Biochemist: The target is cytochrome c556, with this sequence: MKKRLIALVVASLAFGTTASAQDDFSGALKARKGQFNILAINLGILGGMAKGETPYDAEAAQTAADTLVAVSMINQPPLFPAGSDNMSIEDTRAQPSVWDNREDFLAKWAGLGEAALKIQAAAGTGQEALGPMLGMLGGACKACHDNHRAPAG

The starting minibinder is: MSLREVAEALAKALSIDSSEDEIRRAFRRLAERLDEGDALFEFVLAFLEVIEPDVADEFERYYRRARRR

The predicted pose of the binder on its target:
């Protein structure tokens, strides 16, 4: 009786349950990267118009701005599961503060949403509106990175 | 040179998950590929100065060096 129980415990430990923990986060990491890719594509569209690389088109500018707002509405907590911080796994710079100061993290993401809403209101009004709005968006990105992304080096 | 390449580099800088090396490599490649007098250079530099000032400095140096060959 006792020998069978000991063998089961040893077998459980031998299968290396720690190896699967890294795989549990691959979907969330892909989703986090994907939302930033969508932001980047639309930021590039607006920036290209702002600087004259492409002709200003009010409808295209509006559609890009609408997309920034849509991304800002993505529910963040499921993309940041517990244990997916830079102290616990590779392939992220997300600091523990994303979890330990969750209120500030969500406030910074909401700040991105506030910037996106202002861009949405202004992007279709003319090329001149795009430069200042993109600077404001950059400030919102920096505000989150300063508190919640591990510093370089 | 396309907006796609600019977007690929910007996505690295915007992401909470990109390593410092990934970001620096992306903008080095972008700087070497952009055309002289490119409006996209001015946009990217201005945006990077807000969110990644050290990368912005390197990006500008690589861009200027590629023009001095």
């Amino acid at each position: 009786m006792k020998k069978r129980l000991i063998a089961l415990v040893v077998a459980s430990l031998a299968f290396g349950t720690t190896a699967s923990a890294q795989d549990d986060f691959s979907g969330a990491l892909k989703a986090r990267k994907g939302q930033f890719n969508i932001l980047a594509i639309n930021l590039g569209i607006l920036g290209g118009m702002a600087k004259g690389e492409t002709p200003y088109d009010a409808e295209a500018a509006q559609t890009a701005a609408d997309t920034l707002v849509a991304v800002s509405m993505i529910n963040q907590p499921p993309l940041f599961p517990a244990g997916s911080d830079n102290m616990s796994i590779e392939d992220t710079r997300a600091q523990p503060s994303v979890w330990d100061n969750r209120e500030d993290f969500l406030a910074k993401w909401a700040g991105l949403g506030e910037a996106a809403l202002k861009i949405q209101a202004a992007a279709g009004t003319g090329q001149e509106a795009l430069g200042p709005m993109l600077g404001m968006l950059g400030g919102a990105c920096k505000a989150c990175h300063d508190n919640h992304r591990a510093p370089a080096g | 040179m396309s907006l796609r390449e600019v977007a690929e580099a910007l996505a690295k800088a915007l992401s909470i998950d990109s390593s410092e090396d990934e970001i620096r490599r992306a903008f080095r490649r972008l700087a070497e590929r952009l055309d002289e007098g490119d409006a996209l250079f001015e946009f990217v530099l201005a945006f990077l100065e807000v969110i990644e000032p050290d990368v912005a400095d390197e990006f500008e140096r690589y861009y200027r060096r590629a023009r001095r060959r």

Structural biologist: All structures and mutation effects here are inferred from computational predictions rather than measured.

Biochemist: What do the binder mutations S2T and A11G do in the first round?

Structural biologist: The modelled interaction gets much weaker, so the starting design stays as the reference. A11, in helix 1, rests against target N37, whereas glycine only grazes that area, and binder L10 loses target L43. Position 2 makes no lasting contact either way. Glycine may cost both packing and helix stability.

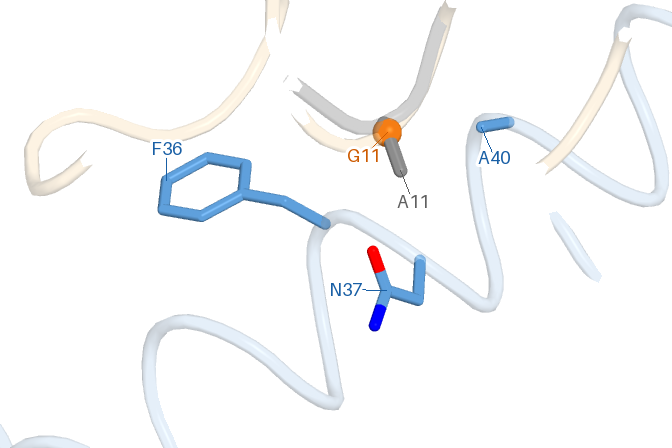
A11G beside target F36, N37 and A40, with the old side chain gray, the new one orange and target residues blue. Throughout, dashed lines are the polar contacts of just the one model drawn; the text counts only contacts that most of the models share.

Biochemist: What about A7E, D17M and F43H?

Structural biologist: They are predicted to be strongly deleterious, and the variant cannot be placed reliably. In the reference, A7 touches target I41, D17 forms a salt bridge with target R32, and F43 covers target L43, G44, G47 and K51. Methionine cannot keep that bridge, and the other mutations bring polar groups to largely nonpolar contacts.

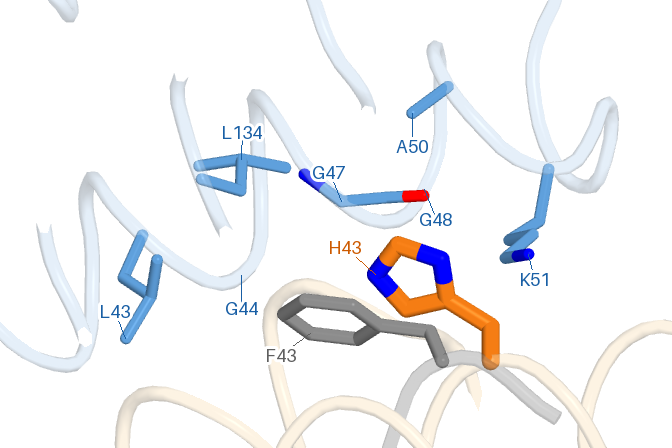
F43H overlaid on the reference pose, near target L43, G44, G47 and K51.

Biochemist: And L14M with G37R?

Structural biologist: The modelled interaction gets stronger, and this becomes the reference. In helix 1, M14 trades target F36 for L43 while keeping target L39, A40 and C141 and a backbone hydrogen bond to target H145. In a loop where glycine made no steady contact, R37 forms a salt bridge with target E53. Flexible hydrophobic packing, the charge pair or both could be responsible.

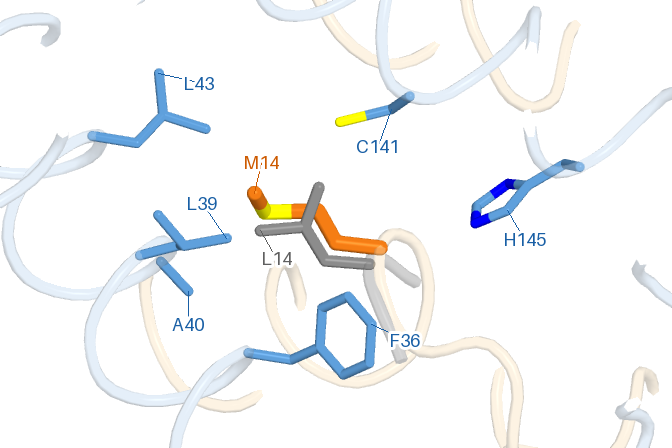
L14M among target F36, L39, A40, L43, C141 and H145.

Biochemist: How do E20D, A46E and V50I fare?

Structural biologist: Predicted binding is far weaker, with no dependable pose. Beforehand, E20 in helix 2 touches target A152, V50 in helix 3 touches target G138, and A46 has no regular partner. Those contacts do not identify the cause.

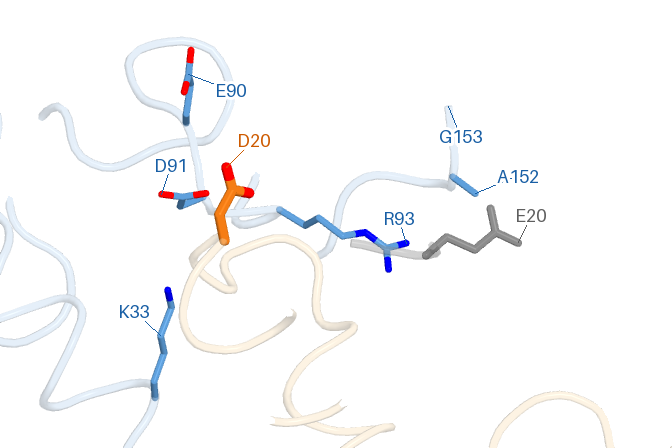
E20D superimposed on the reference pose, near target R93 and A152.

Biochemist: What happens with S15M, I16E and D17E?

Structural biologist: The modelled interaction weakens sharply, leaving the placement uncertain. In this binder loop, S15 normally meets target F36, I16 nestles among target F80, A94, H148 and R149, and D17 pairs with target R32. A charge at 16 plausibly suits that partly hydrophobic site poorly, though its longer neighbours could also disturb the loop.

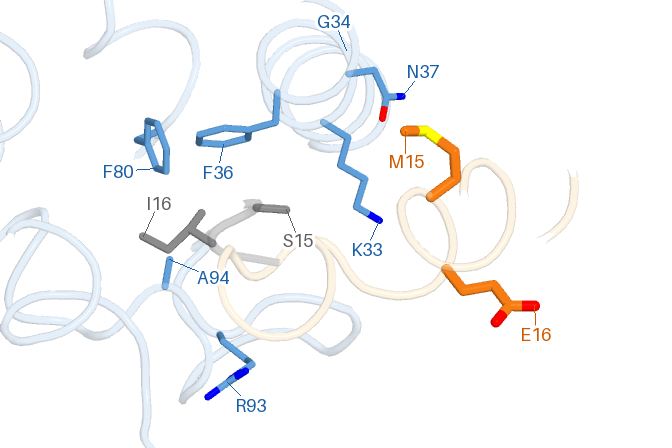
I16E and S15M laid onto the reference pose, near target F36, F80 and A94.

Biochemist: And the round with M14Y, I16T and F47L?

Structural biologist: It is predicted to be highly deleterious, with no trustworthy arrangement of the complex. Tyrosine may crowd the methionine site beside target L39 and C141, threonine offers target F80 less hydrophobic surface, and leucine may not reproduce the contact of F47, in helix 3, with target L43 and G138.

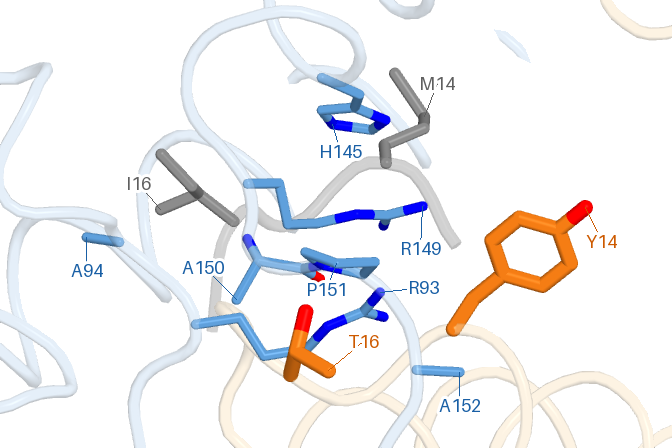
I16T and M14Y overlaid on the reference pose, near target A94, H145 and R149.

Biochemist: What do V44A and A46E do?

Structural biologist: They make the modelled interaction much weaker. Neither helix 3 position holds a target contact beforehand, and E46 actually gains a salt bridge to target K51, so the contacts do not explain the loss. Trimming V44 might loosen the binder's own core, although A46E also appears in an earlier unfavorable combination.

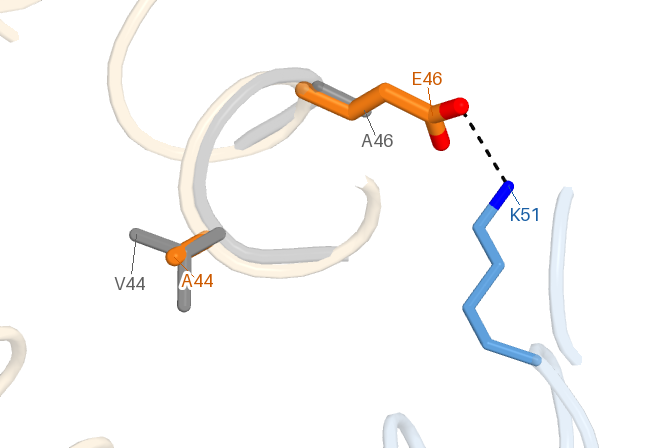
A46E and V44A with target K51.

Biochemist: How about E20D, D38P and A39G?

Structural biologist: Predicted binding drops steeply. D20 still touches target A152, and P38 brushes target E53. Near the start of helix 3, G39 replaces alanine's packing against target K51 and E53 with a backbone hydrogen bond to E53. Binder E42 gains a bridge to target K51, but R37 loses its bridge to target E53 and I16 loses target H148. Such losses may outweigh the gains.

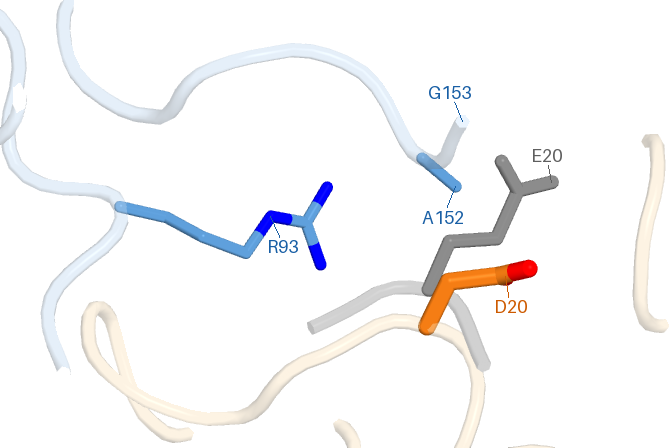
E20D beside target R93, A152 and G153.

Biochemist: What follows from A13L, E20A and R37G?

Structural biologist: A much weaker modelled interaction. L13 keeps the backbone hydrogen bond to target R149, and A20 still meets target A152. However, G37 gives up the bridge to target E53, and binder D38 now lies close to that glutamate. Exchanging attraction for repulsion probably contributes.

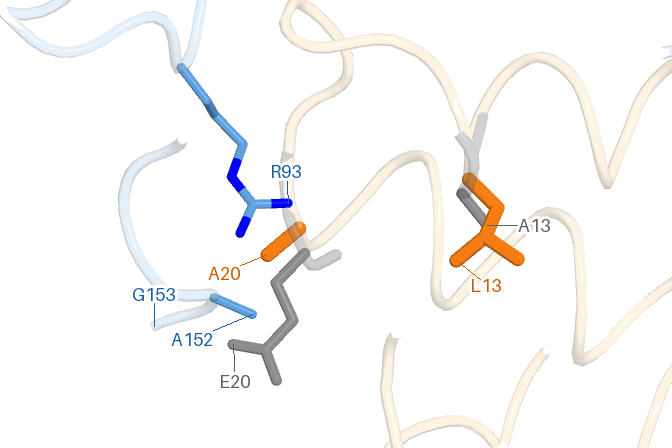
E20A and A13L with target R93, A152 and G153.

Biochemist: And I16W, A39K and V50D?

Structural biologist: The set is predicted to be severely deleterious, and no clear binding mode emerges. Tryptophan may be too large for the isoleucine site by target F80, lysine brings positive charge near target K51, and aspartate puts a charge where valine lay against target G138. Any of these could hurt.

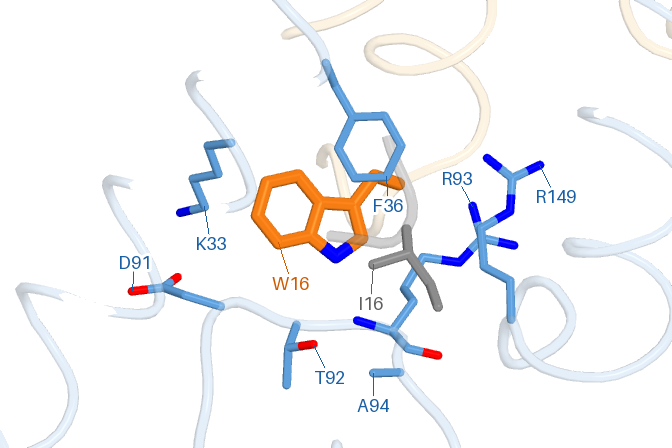
I16W superimposed on the reference pose, near target F36, R93, A94 and R149.

Biochemist: What about A39G with V50I?

Structural biologist: The modelled interaction gets weaker. I50 keeps target G138 and adds target K142, but G39 only skims target K51 and E53, where alanine sat snugly. The missing methyl group may matter in this setting, though neither mutation is tested alone.

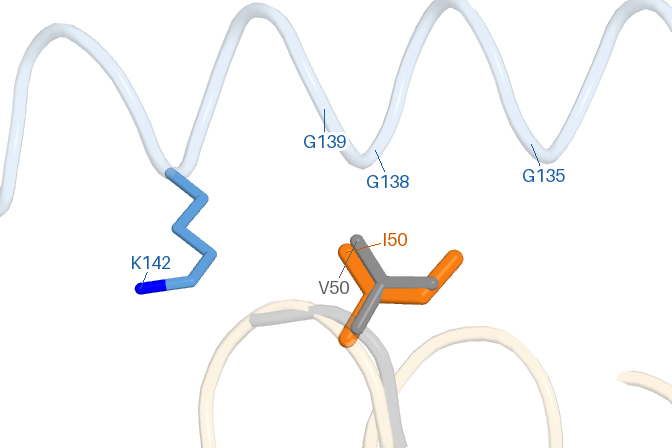
V50I beside target G135, G138, G139 and K142.

Biochemist: How do I16M, R37G and I51F turn out?

Structural biologist: Binding is predicted to be far weaker. M16 retains the loop's contacts and adds target F36, while F51, in helix 3, shifts from target G138 to target C141, K142 and H145. G37 again forfeits the bridge to target E53. That loss or the bulky ring may be responsible; touching more residues need not mean fitting better.

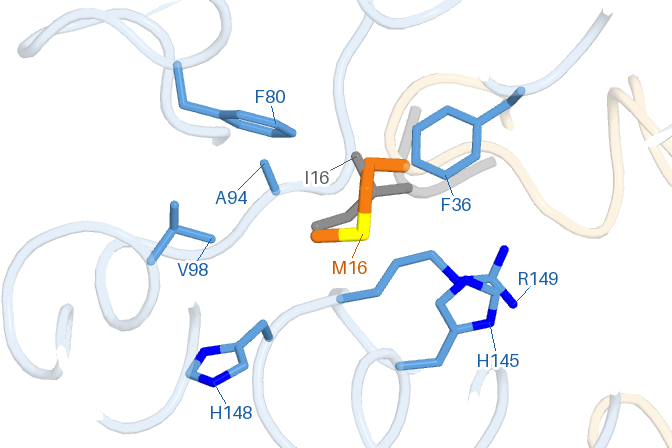
I16M among target F36, F80, A94, H148 and R149.

Biochemist: What is the effect of A13L, D17S and F47S?

Structural biologist: The modelled interaction weakens greatly, and the binder's position is unresolved. A13 bonds to target R149 through its backbone, which leucine can also do. Serine, however, can replace neither the charge of D17 beside target R32 nor the ring of F47 against target L43 and G138, so both serines are plausible causes.

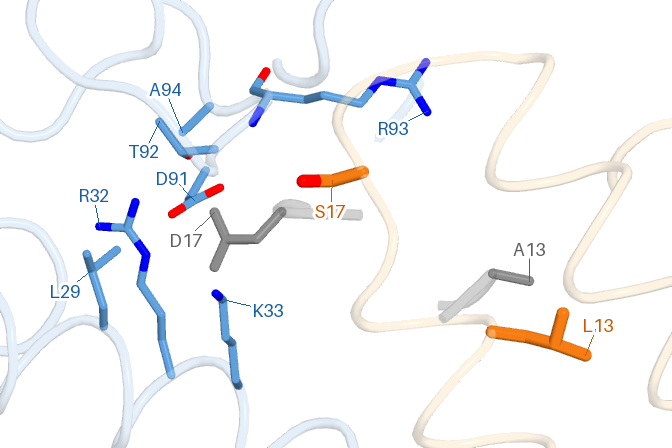
D17S and A13L laid onto the reference pose, near target R32, K33 and T92.

Biochemist: And I16V, F43Y and E52Q?

Structural biologist: They are predicted to be strongly deleterious, without a reliable pose. Valine shortens the side chain facing target F80, tyrosine adds a hydroxyl near target L43 and L134, and glutamine removes the charge that pairs loop residue E52 with target R149. Even conservative mutations may add up at closely fitted sites.

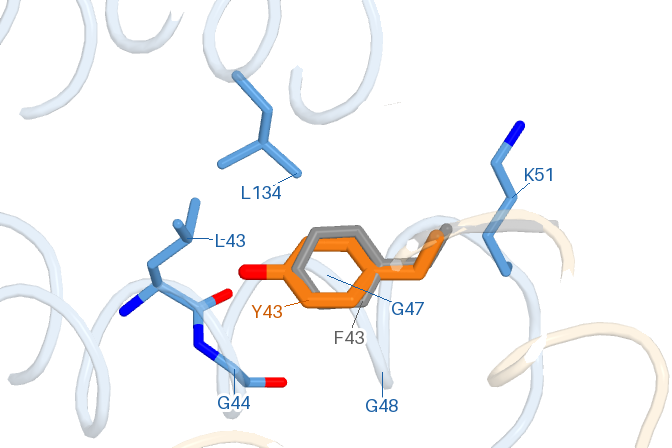
F43Y overlaid on the reference pose, near target L43, G47, K51 and L134.

Biochemist: What do I16Q and A39K give?

Structural biologist: Much weaker predicted binding, and no settled placement. Glutamine puts a polar amide where isoleucine meets target F80 and A94, while lysine replaces a small residue tucked against target K51 and E53. Either polarity at 16 or bulk and charge at 39 could account for it.

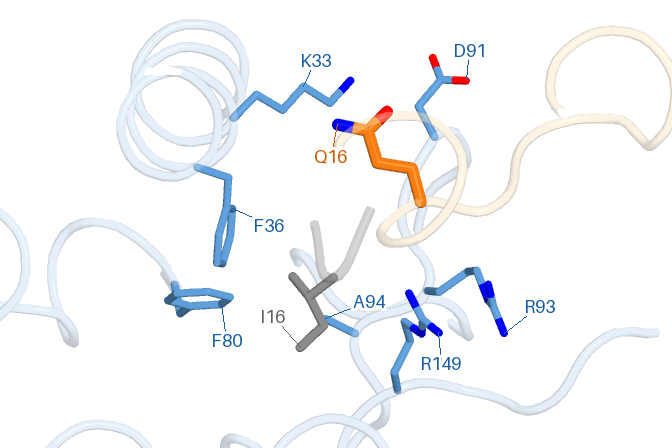
I16Q superimposed on the reference pose, near target F36, F80, A94 and R149.

Biochemist: How about E20D, D38P and V50I?

Structural biologist: This combination is predicted to be beneficial and becomes the reference. I50 reaches target G135 as well as G138, D20 keeps target A152, and position 38 still has no steady contact. Isoleucine may cover the glycine-rich surface better, while proline may stabilize the start of helix 3 and removes a negative charge near target E53. Each mutation also occurs in an unfavorable round, so context matters.

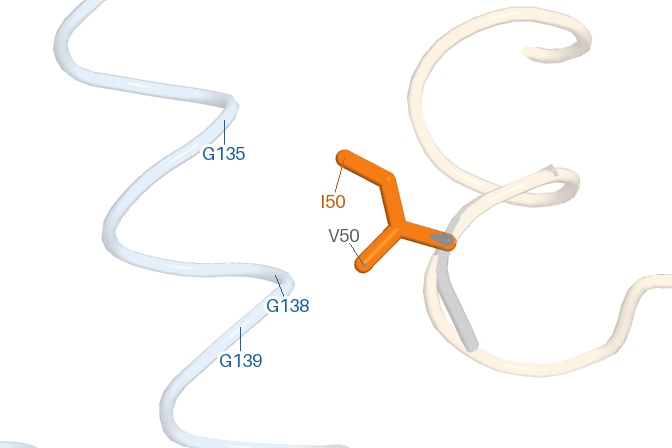
V50I beside target G135, G138 and G139.

Biochemist: What happens with M14F, A39F and F43E?

Structural biologist: The modelled interaction becomes far weaker, with no convincing pose. Rigid rings may not fit where M14 meets target L39 and C141 or where A39 meets target K51 and E53. Glutamate at 43 also removes the aromatic cover over target L43, G44, G47 and L134.

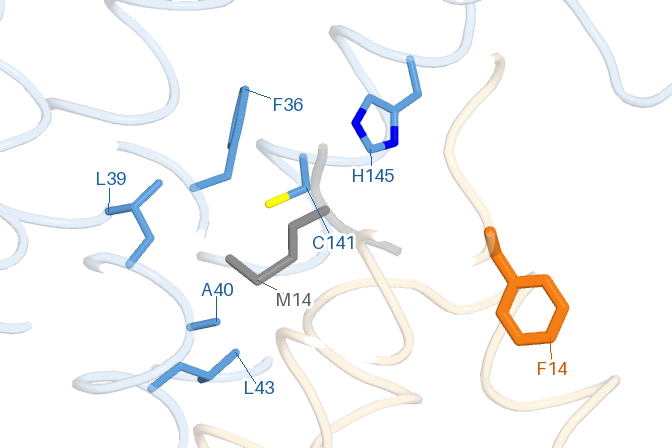
M14F laid onto the reference pose, among target L39, A40, L43 and C141.

Biochemist: And I16M, E42A and L48I?

Structural biologist: Together they are predicted to be neutral, so the reference stands. M16 preserves isoleucine's packing and backbone hydrogen bonds and adds target F36. In helix 3, position 42 only grazes target K51 either way, and 48 stays off the interface. Methionine thus seems tolerated at 16, which points to R37G or I51F in the earlier round with I16M.

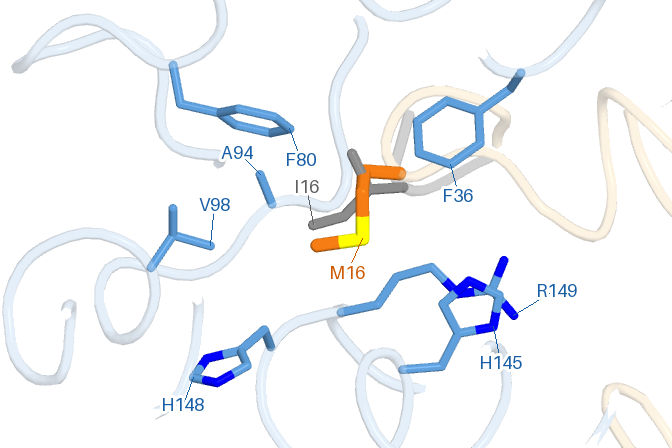
I16M among target F36, F80, A94, H148 and R149.

Biochemist: What about D35P and A39G?

Structural biologist: The modelled interaction is essentially unchanged, and neither is kept. Loop position 35 has no lasting contact before or after. G39 exchanges packing against target K51 and E53 for a backbone hydrogen bond to E53, this time with the R37 bridge intact, which may explain why glycine is tolerated here.

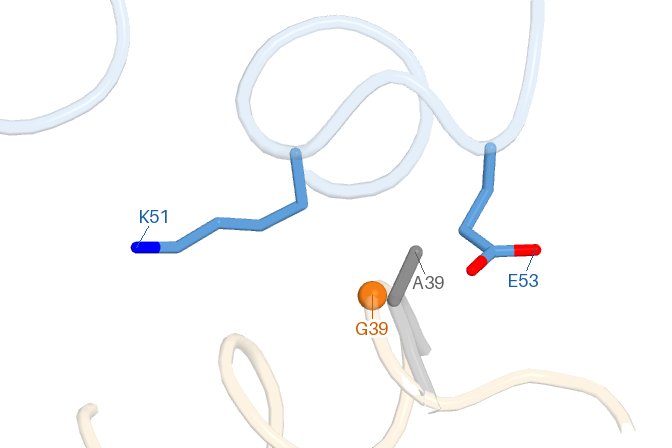
A39G beside target K51 and E53.

Biochemist: Which design is best overall?

Structural biologist: The one carrying L14M, E20D, G37R, D38P and V50I. Its interface is confidently modelled, and its predicted interaction is far stronger than the starting design's. Its sequence is: MSLREVAEALAKAMSIDSSDDEIRRAFRRLAERLDERPALFEFVLAFLEIIEPDVADEFERYYRRARRR

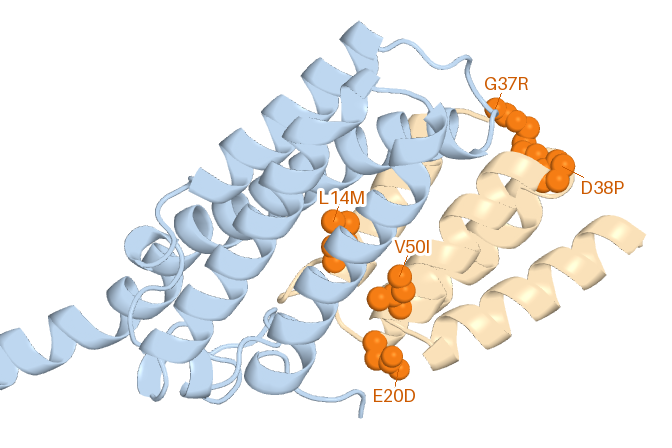
The whole final complex, with the target pale blue, the binder pale orange and side chains that differ from the start as orange spheres.

Biochemist: So what does this target want from a binder?

Structural biologist: The predictions favor well-fitted hydrophobic side chains: methionine at 14 against target L39, L43 and C141, isoleucine or methionine at 16 by target F80, phenylalanines at 43 and 47 around target L43, and isoleucines at 50 and 51 over target G138. The backbone from 13 to 16 supplies hydrogen bonds to target R93, A94, H145 and R149. Around these, the favored design pairs D17 with target R32, R37 with target E53 and E52 with target R149, and keeps 39 small.

The predictions disfavor combinations with aromatic rings at 14, polar or very bulky residues at 16, large residues at 39, polar replacements at 43, 47 or 50, glycine at 11, glutamate at 46, or loss of those salt bridges. Because the mutations come in groups, each single-position preference remains an inference.